# Recognizing a helix, a strand edge and their loops on a UPF0235 protein

A binder at this site must satisfy several kinds of chemistry at once. A helix mixes polar and aliphatic side chains, a strand edge offers backbone hydrogen bonds, and loops add amides, a leucine and a histidine. The target is the UPF0235 protein ENW02_01450 from a Candidatus Woesearchaeota archaeon, and the binder is a nanobody. All structures and binding changes here are computational predictions, not measurements.

Target sequence: MKIVTVKIKPNASETKILSQNENKLEVAVAAPPEQNKANIELLKFLTKHFKSKVKIIRGLHSREKIIKID

Starting nanobody: DVQLVESGGGLVNPGGSLRLSCAASGRTFSKSEMGWFRQAPGKEREFVVAIYKNLVMGDAVSLEGRFTISRDNAKNTVYLQINSLRPEDTAVYYCASLLKPGSGRADSPSSYDYWGQGTLVTVSS

Backbone model:
């Protein structure tokens, strides 16, 4: 189990990691920020990236989110 | 038509556990965002946690590890496991579905299209 802070940049042309260290990620997200679209795209991407279940535990409406990785 | 039926509520002692179930009828379950909300007497309906496929969206304060959402697609059912129950968890718990994923805010009751009748959880004082 690991907790990371993820800062997103929505409306990108593709979803990818822009930078990372042990506890922080910056992620470009290929989805608009409105409503829940960027959150869904982010979670899909991180699930594949970490090959583990991930969940948002804080920051549903913020570009800075707390993500729990199992 | 979508029908959501919650079950599993009841009277429990502090420190106890409950697993709430939300059975969904119809074909919309697998393609819907599903959320759990609760409403204590005299309070506004409060967001607990939501799930879309295997993607979980929650709030750190409400998810101190006491609330765990899961789903069983074969049974068209979403679960809410509540551990270490406290008197302040007393509320009617509601299951809700949002048919078009990403079309609303996961933590906003007004975003959801269908609601169950609720199941009452009472934690004795």
């Amino acid at each position: 189990m690991k907790i990371v802070t993820v800062k997103i940049k929505p409306n990108a042309s593709e979803t990818k990691i822009l930078s990372q260290n042990e506890n922080k990620l910056e992620v470009a997200v290929a989805a608009p920020p409105e409503q829940n679209k960027a959150n869904i795209e982010l979670l899909k991407f991180l699930t594949k990236h970490f090959k583990s279940k991930v969940k948002i535990i804080r920051g549903l409406h913020s570009r800075e989110k707390i993500i729990k990785i199992d | 038509d979508v029908q959501l039926v919650e079950s599993g509520g009841g009277l429990v002692n502090p420190g106890g556990s409950l697993r709430l179930s939300c059975a969904a009828s119809g074909r919309t379950f697998s393609k819907s965002e599903m959320g759990w909300f609760r409403q204590a007497p005299g309070k506004e309906r409060e967001f607990v946690v939501a799930i879309y496929k295997n993607l979980v969206m929650g709030d750190a304060v409400s998810l101190e590890g006491r609330f765990t959402i899961s789903r069983d697609n074969a049974k068209n059912t979403v679960y809410l496991q509540i551990n270490s129950l406290r008197p302040e968890d007393t509320a009617v718990y509601y299951c809700a579905s949002l048919l078009k994923p990403g079309s609303g805010r996961a933590d906003s009751p007004s975003s959801y299209d269908y609601w169950g009748q609720g199941t009452l959880v009472t934690v004795s004082s």

Numbering runs sequentially along each chain, without an antibody scheme. Each trial alters the working design, the best so far.

## The helix and its neighbors

Trial 1 makes E33->R/Y52->H/G104->S. Binder E33 in CDR1 and the G104 backbone in CDR3 hydrogen-bond to target N36, while Y52 in CDR2 lies against target I40. Judged against the working design, the set confers greatly diminished predicted binding. No reliable pose emerges, and the loss cannot be assigned among these helix contacts.

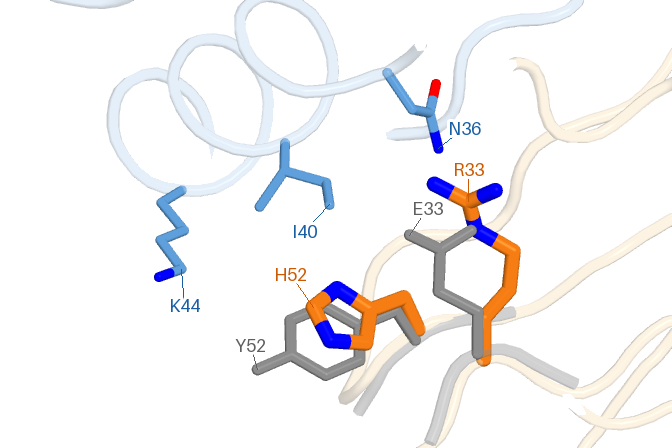
Y52->H and E33->R laid onto the earlier pose near target N36, I40 and K44, with old side chains gray, new ones orange and target residues blue. Throughout, dashed lines are the polar contacts of just the one model drawn; the description keeps to bonds found in a majority of the models.

Trial 2, Y52->T/L55->F, changes the CDR2 residues covering target I40, L43 and K44. As a result, predicted affinity decreases sharply. The binding mode is uncertain, but a smaller side chain beside a larger one may fit the helix poorly.

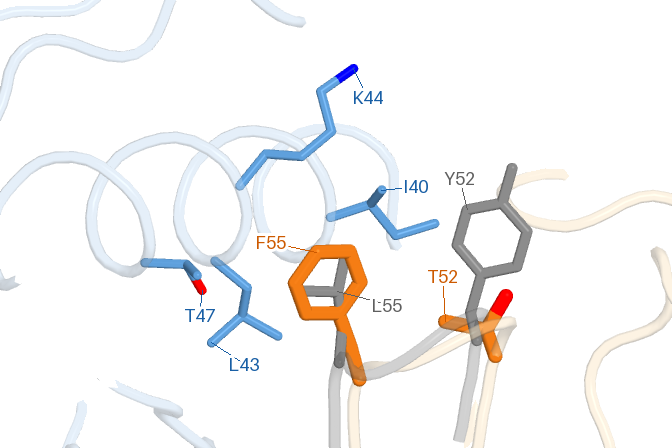
L55->F and Y52->T near target I40, L43, K44 and T47.

Trial 3 makes E33->L/V56->I/R105->Y. Binder E33 bonds to target N36, V56 rests on K55 while pairing backbones with target I56, and R105 contacts Q35 and bonds to H61. Given these substitutions, modelled binding rises, and they enter the working design.

L33 only grazes N36, which gains hydrogen bonds from the binder backbone at P101, G104 and A106. Binder I56 keeps the valine's contacts, and Y105 spans target E34, Q35 and H61. Binder M57 leaves L43, and S103 loses its bond to Q35. Closer enclosure of N36 and broader loop coverage may outweigh those losses, though no substitution is isolated.

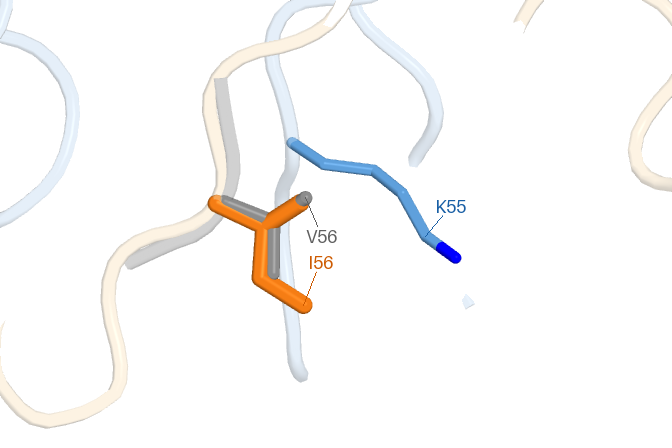
V56->I beside target K55.

## The L60–H61 loop and the CDR2 surface

Trial 4, D107->S, shortens a CDR3 residue that lies against target L60 and H61 and hydrogen-bonds to the histidine. The short version is likely no change in binding, so D107 stays. Serine gives up the packing but keeps the bond, suggesting that negative charge is dispensable here.

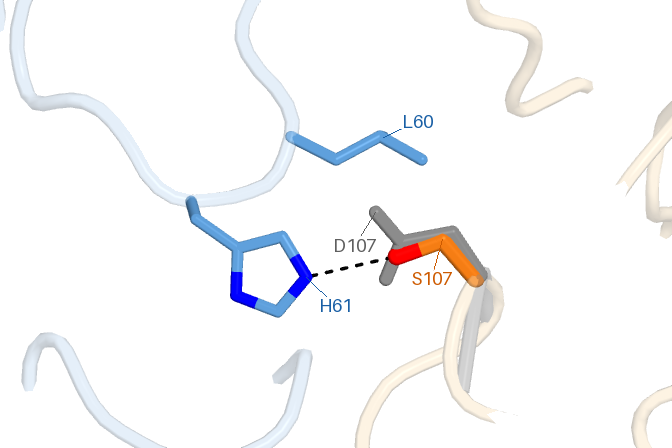
D107->S beside target L60 and H61.

Trial 5 makes Y52->L/G58->W/P101->N. Binder Y52 covers target I40, while the G58 and P101 backbones bond to target I56 and N36, respectively. The combination reads as a large predicted loss for binding. With no dependable pose, the cause is open, although both the helix and strand contacts are altered.

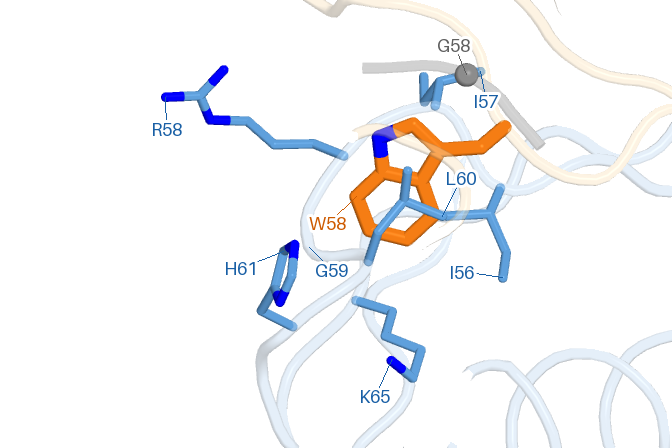
G58->W laid onto the earlier pose near target I56, I57, R58, L60 and H61.

Trial 6, Y52->I/L55->K, again replaces the binder's cover for target I40, L43 and K44. Per the model, the pair probably lowers affinity greatly. The complex cannot be placed with confidence. Losing the aromatic ring may matter, as may bringing a positive charge near K44.

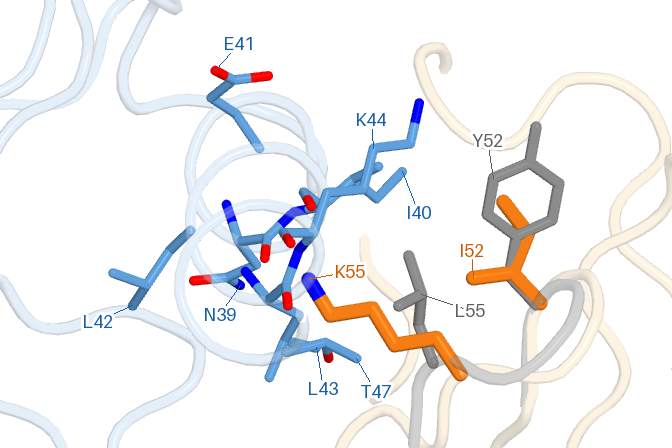
L55->K and Y52->I laid onto the earlier pose near target I40, L43 and K44.

## The E34–N36 segment and flanking contacts

Trial 7 makes G104->N/Y105->H. The binder glycine bonds to target N36, including backbone to backbone, and the tyrosine covers E34, Q35 and H61. Relative to the working design, the pair confers diminished predicted binding. N104 loses the backbone pairing, and H105 loses E34. Hydrogen bonds from H105 to H61 and from binder S103 to Q35 apparently do not compensate.

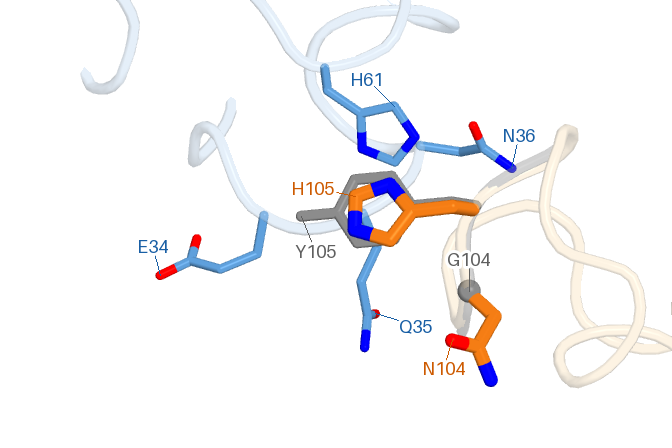
Y105->H and G104->N near target E34, Q35, N36 and H61.

Trial 8 makes Y52->W/L55->F/G58->P, replacing binder residues that meet the helix at I40, L43 and K44 and the strand at I56. Computed affinity decreases steeply as a result. No trustworthy pose is found. Larger rings may crowd the helix, and proline lacks the backbone NH used in strand pairing.

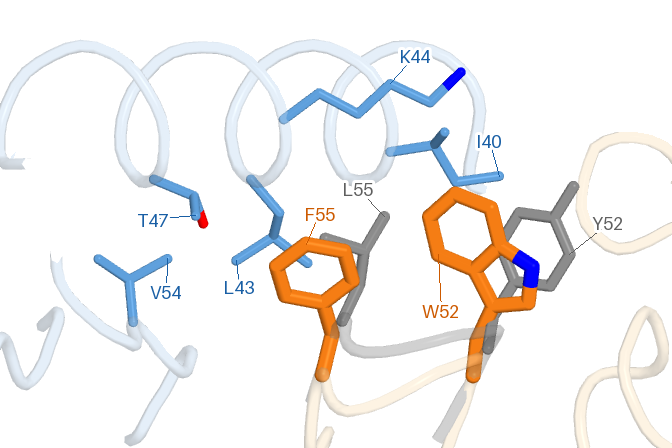
L55->F and Y52->W near target I40, L43, K44 and V54.

Trial 9, D107->N, neutralizes the binder aspartate beside target L60 and H61. Predicted binding stays level, and D107 is retained. Asparagine still touches L60 and bonds to H61, although binder F47 loses L60. As with serine, a neutral hydrogen-bonding partner seems sufficient.

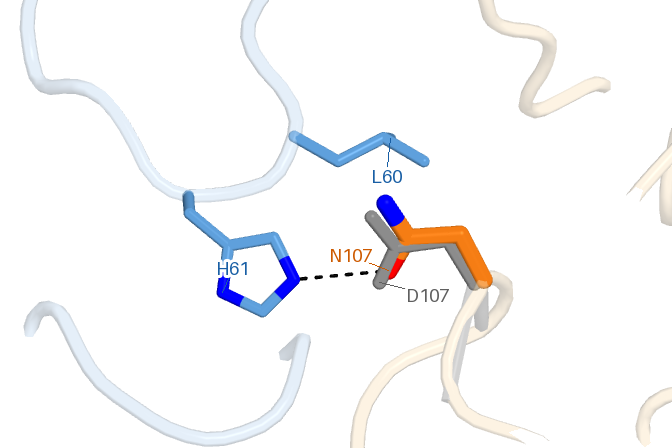
D107->N beside target L60 and H61.

Trial 10, Y105->L, replaces the binder ring spanning target E34, Q35 and H61. In short, binding is likely worse. Leucine keeps Q35 and H61 but misses E34, suggesting that tyrosine's reach contributes something hydrophobicity alone cannot.

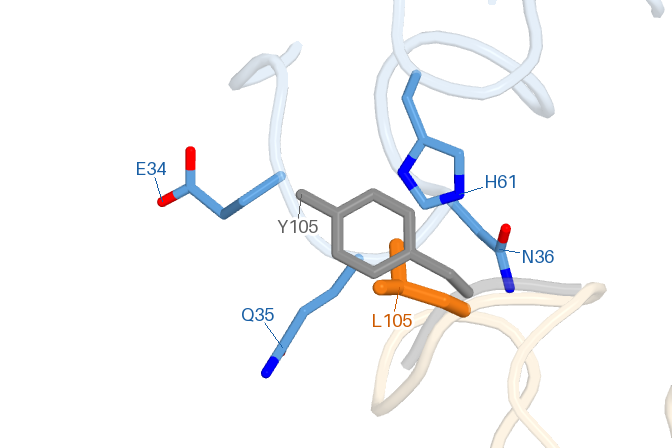
Y105->L near target E34, Q35, N36 and H61.

Trial 11, P101->F, replaces a CDR3 proline whose backbone bonds to target N36. This amounts to a large modelled loss for binding. Phenylalanine reaches I40, but its bond to N36 disappears, as does the backbone pairing of binder G104 with N36. Proline probably holds the loop in a shape that presents these backbone groups.

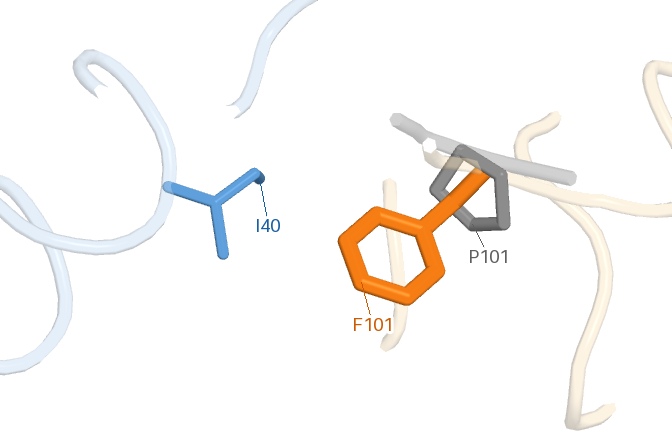
P101->F beside target I40.

## Side chains around N36 and K55

Trial 12 makes L33->G/I56->T. Binder L33 brushes target N36, and binder I56 lies along K55 while pairing with the target strand. The model suggests that the pair greatly lowers affinity, and it yields no credible pose. Both substitutions remove nonpolar bulk, which may support the binder's loops or cover the lysine's hydrocarbon stem.

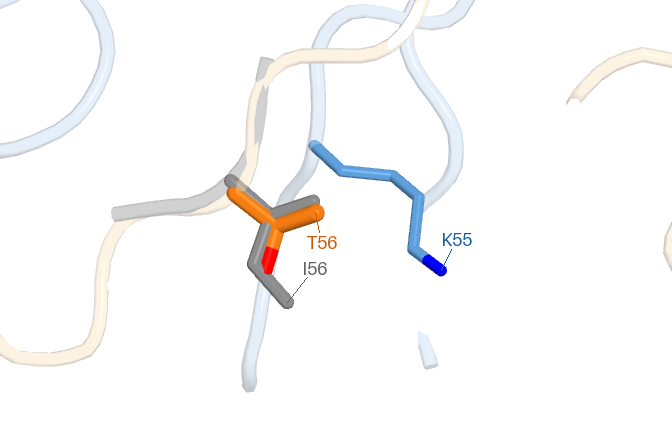
I56->T beside target K55.

Trial 13, S103->M, changes a CDR3 serine in faint contact with target Q35. Against the working design, it confers improved predicted binding and is carried forward. Methionine makes no persistent target contact, although binder M57 regains L43. The contacts do not clearly explain the gain.

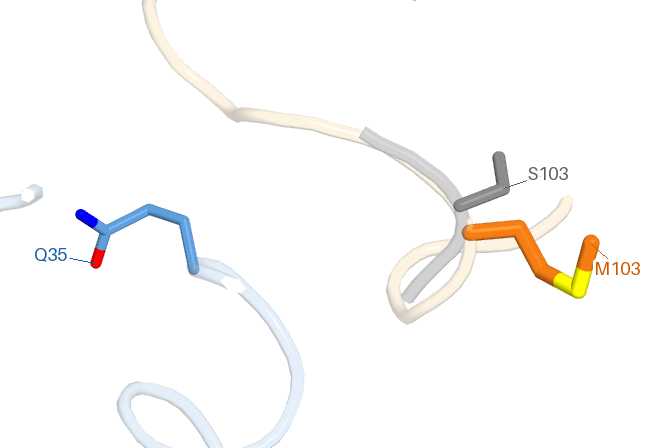
S103->M near target Q35.

Trial 14 makes K100->R/G102->Y in CDR3. Binder K100 has no lasting target contact, and G102 skims N36, K37 and I40. With this pair, predicted affinity increases, and both join the working design. R100 also has no lasting contact and M57 leaves L43, but Y102 settles against K37 and I40. A ring suits their aliphatic surfaces and is the likelier contributor, though it is not tested alone.

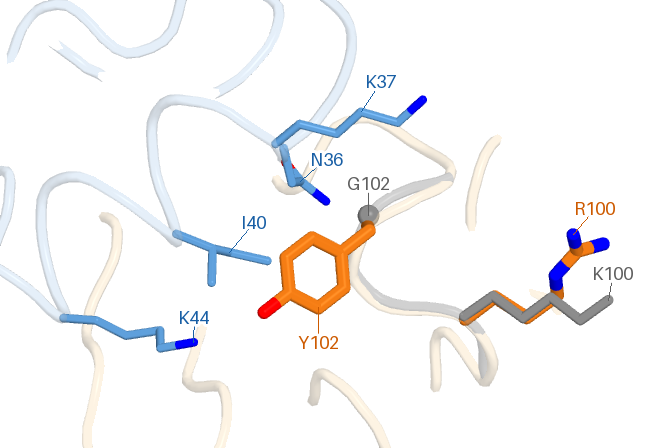
G102->Y and K100->R near target N36, K37, I40 and K44.

## The strand edge and the Q35 loop

Trial 15 makes G58->Y/Y105->N. Binder G58 pairs with target I56, while Y105 covers E34, Q35 and H61 and now also bonds to the Q35 backbone. Modelled binding stays level, and the pair is not kept.

Y58 preserves the pairing and contacts target I57, while N105 loses E34 and the Q35 bond. Binder M57 gains target I56 and D59 gains L60, but binder L63 leaves I57 and R58. Gains and losses may cancel, so neither substitution is necessarily neutral.

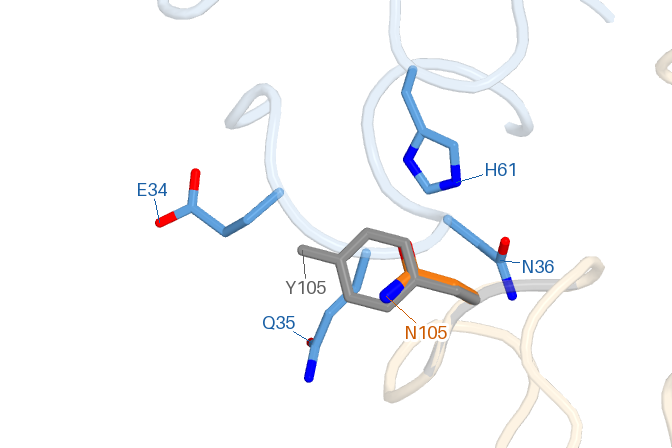
Y105->N near target E34, Q35, N36 and H61.

Trial 16 makes L98->Y/G104->S/Y105->K. Binder L98 grazes target N36, G104 bonds to it, and Y105 spans E34, Q35 and H61. The likely outcome is much worse binding.

Y98 has no stable contact, and S104 and binder A106 lose their bonds to N36. K105 contacts Q35, N36, L60 and H61 but not E34. New backbone bonds from binder Y102 to N36 and M103 to Q35 suggest a rearranged loop that fits less well.

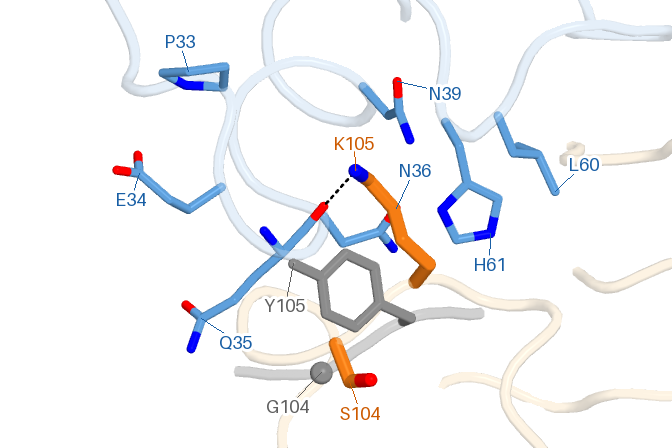
Y105->K and G104->S near target E34, Q35, N36, L60 and H61.

Trial 17 makes L33->F/I56->F/Y102->F, where the binder lightly meets target N36, rests on K55, and covers K37 and I40, respectively. The set appears to be a large predicted loss for binding.

Yet F33 contacts N36 and I40, F56 adds K53, and F102 keeps the tyrosine's partners. Binder L55 and M57 also reach I40, while L63 loses R58. The mostly expanded contacts do not explain the loss, though crowding is possible.

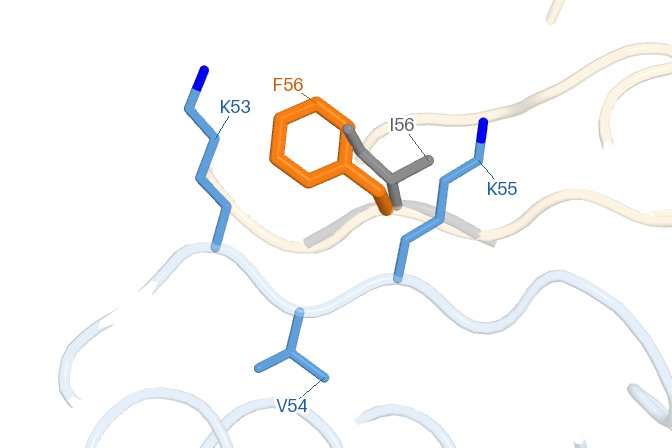
I56->F near target K53, V54 and K55.

Trial 18 makes L33->N/I56->Y/Y105->R, changing the binder residues beside target N36, K55 and the E34, Q35 and H61 patch. According to the model, the set probably lowers affinity severely. No convincing pose remains to separate the effects, although the result agrees with earlier losses on replacing L33 and binder I56 together.

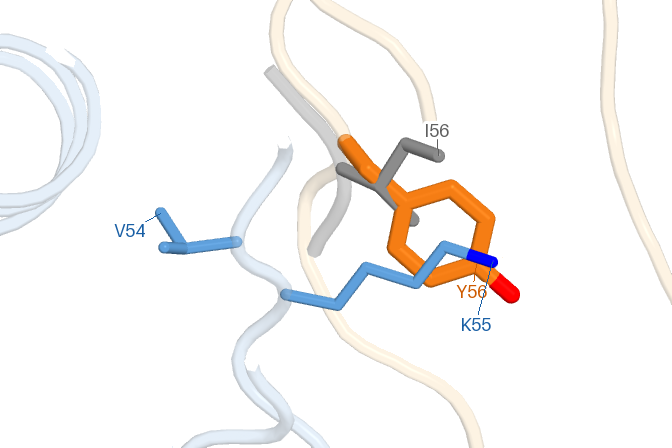
I56->Y near target V54 and K55.

## What the site asks of a binder

The best design comes from trial 14 and carries E33->L/V56->I/K100->R/G102->Y/S103->M/R105->Y. It has a confidently modelled interface and is predicted to bind far better than the start.

Final nanobody: DVQLVESGGGLVNPGGSLRLSCAASGRTFSKSLMGWFRQAPGKEREFVVAIYKNLIMGDAVSLEGRFTISRDNAKNTVYLQINSLRPEDTAVYYCASLLRPYMGYADSPSSYDYWGQGTLVTVSS

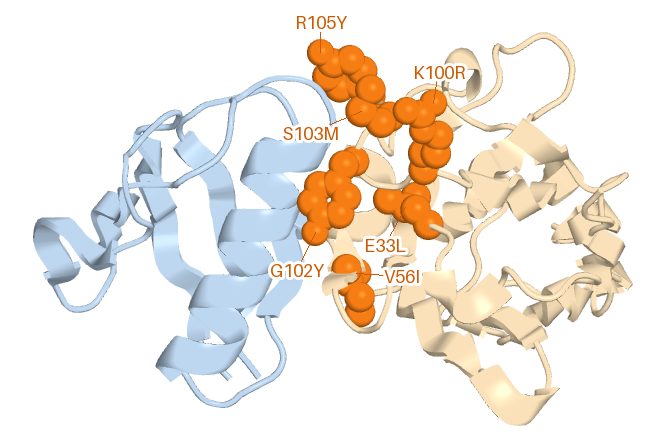
The final complex, with the target pale blue, the binder pale orange and side chains that differ from the start as orange spheres.

The predictions favor a CDR3 that surrounds target N36 with backbone hydrogen bonds from P101, G104 and A106. Tyrosines suit the flanking surfaces, with Y102 over K37 and I40 and Y105 across E34, Q35 and H61. Binder position 107 accepts a small polar partner for H61, charged or neutral. L33 and M103 are favored despite little direct contact.

In CDR2, the predictions favor aromatic Y52 against target I40, aliphatic L55 against L43 and K44, and isoleucine at 56 against K55. The backbones at binder positions 56 and 58 pair with target I56. Binder F47 and M57 cover L60, and L63 covers I57 and R58.

The clearest substitutions to avoid are phenylalanine at binder position 101 and leucine at 105. Replacing Y52, L55 or G104, or moving away from aliphatic side chains at 33 and 56, also fares poorly, though only in combinations. Added contact is not enough in these predictions, especially when it disturbs the backbone bonds to N36.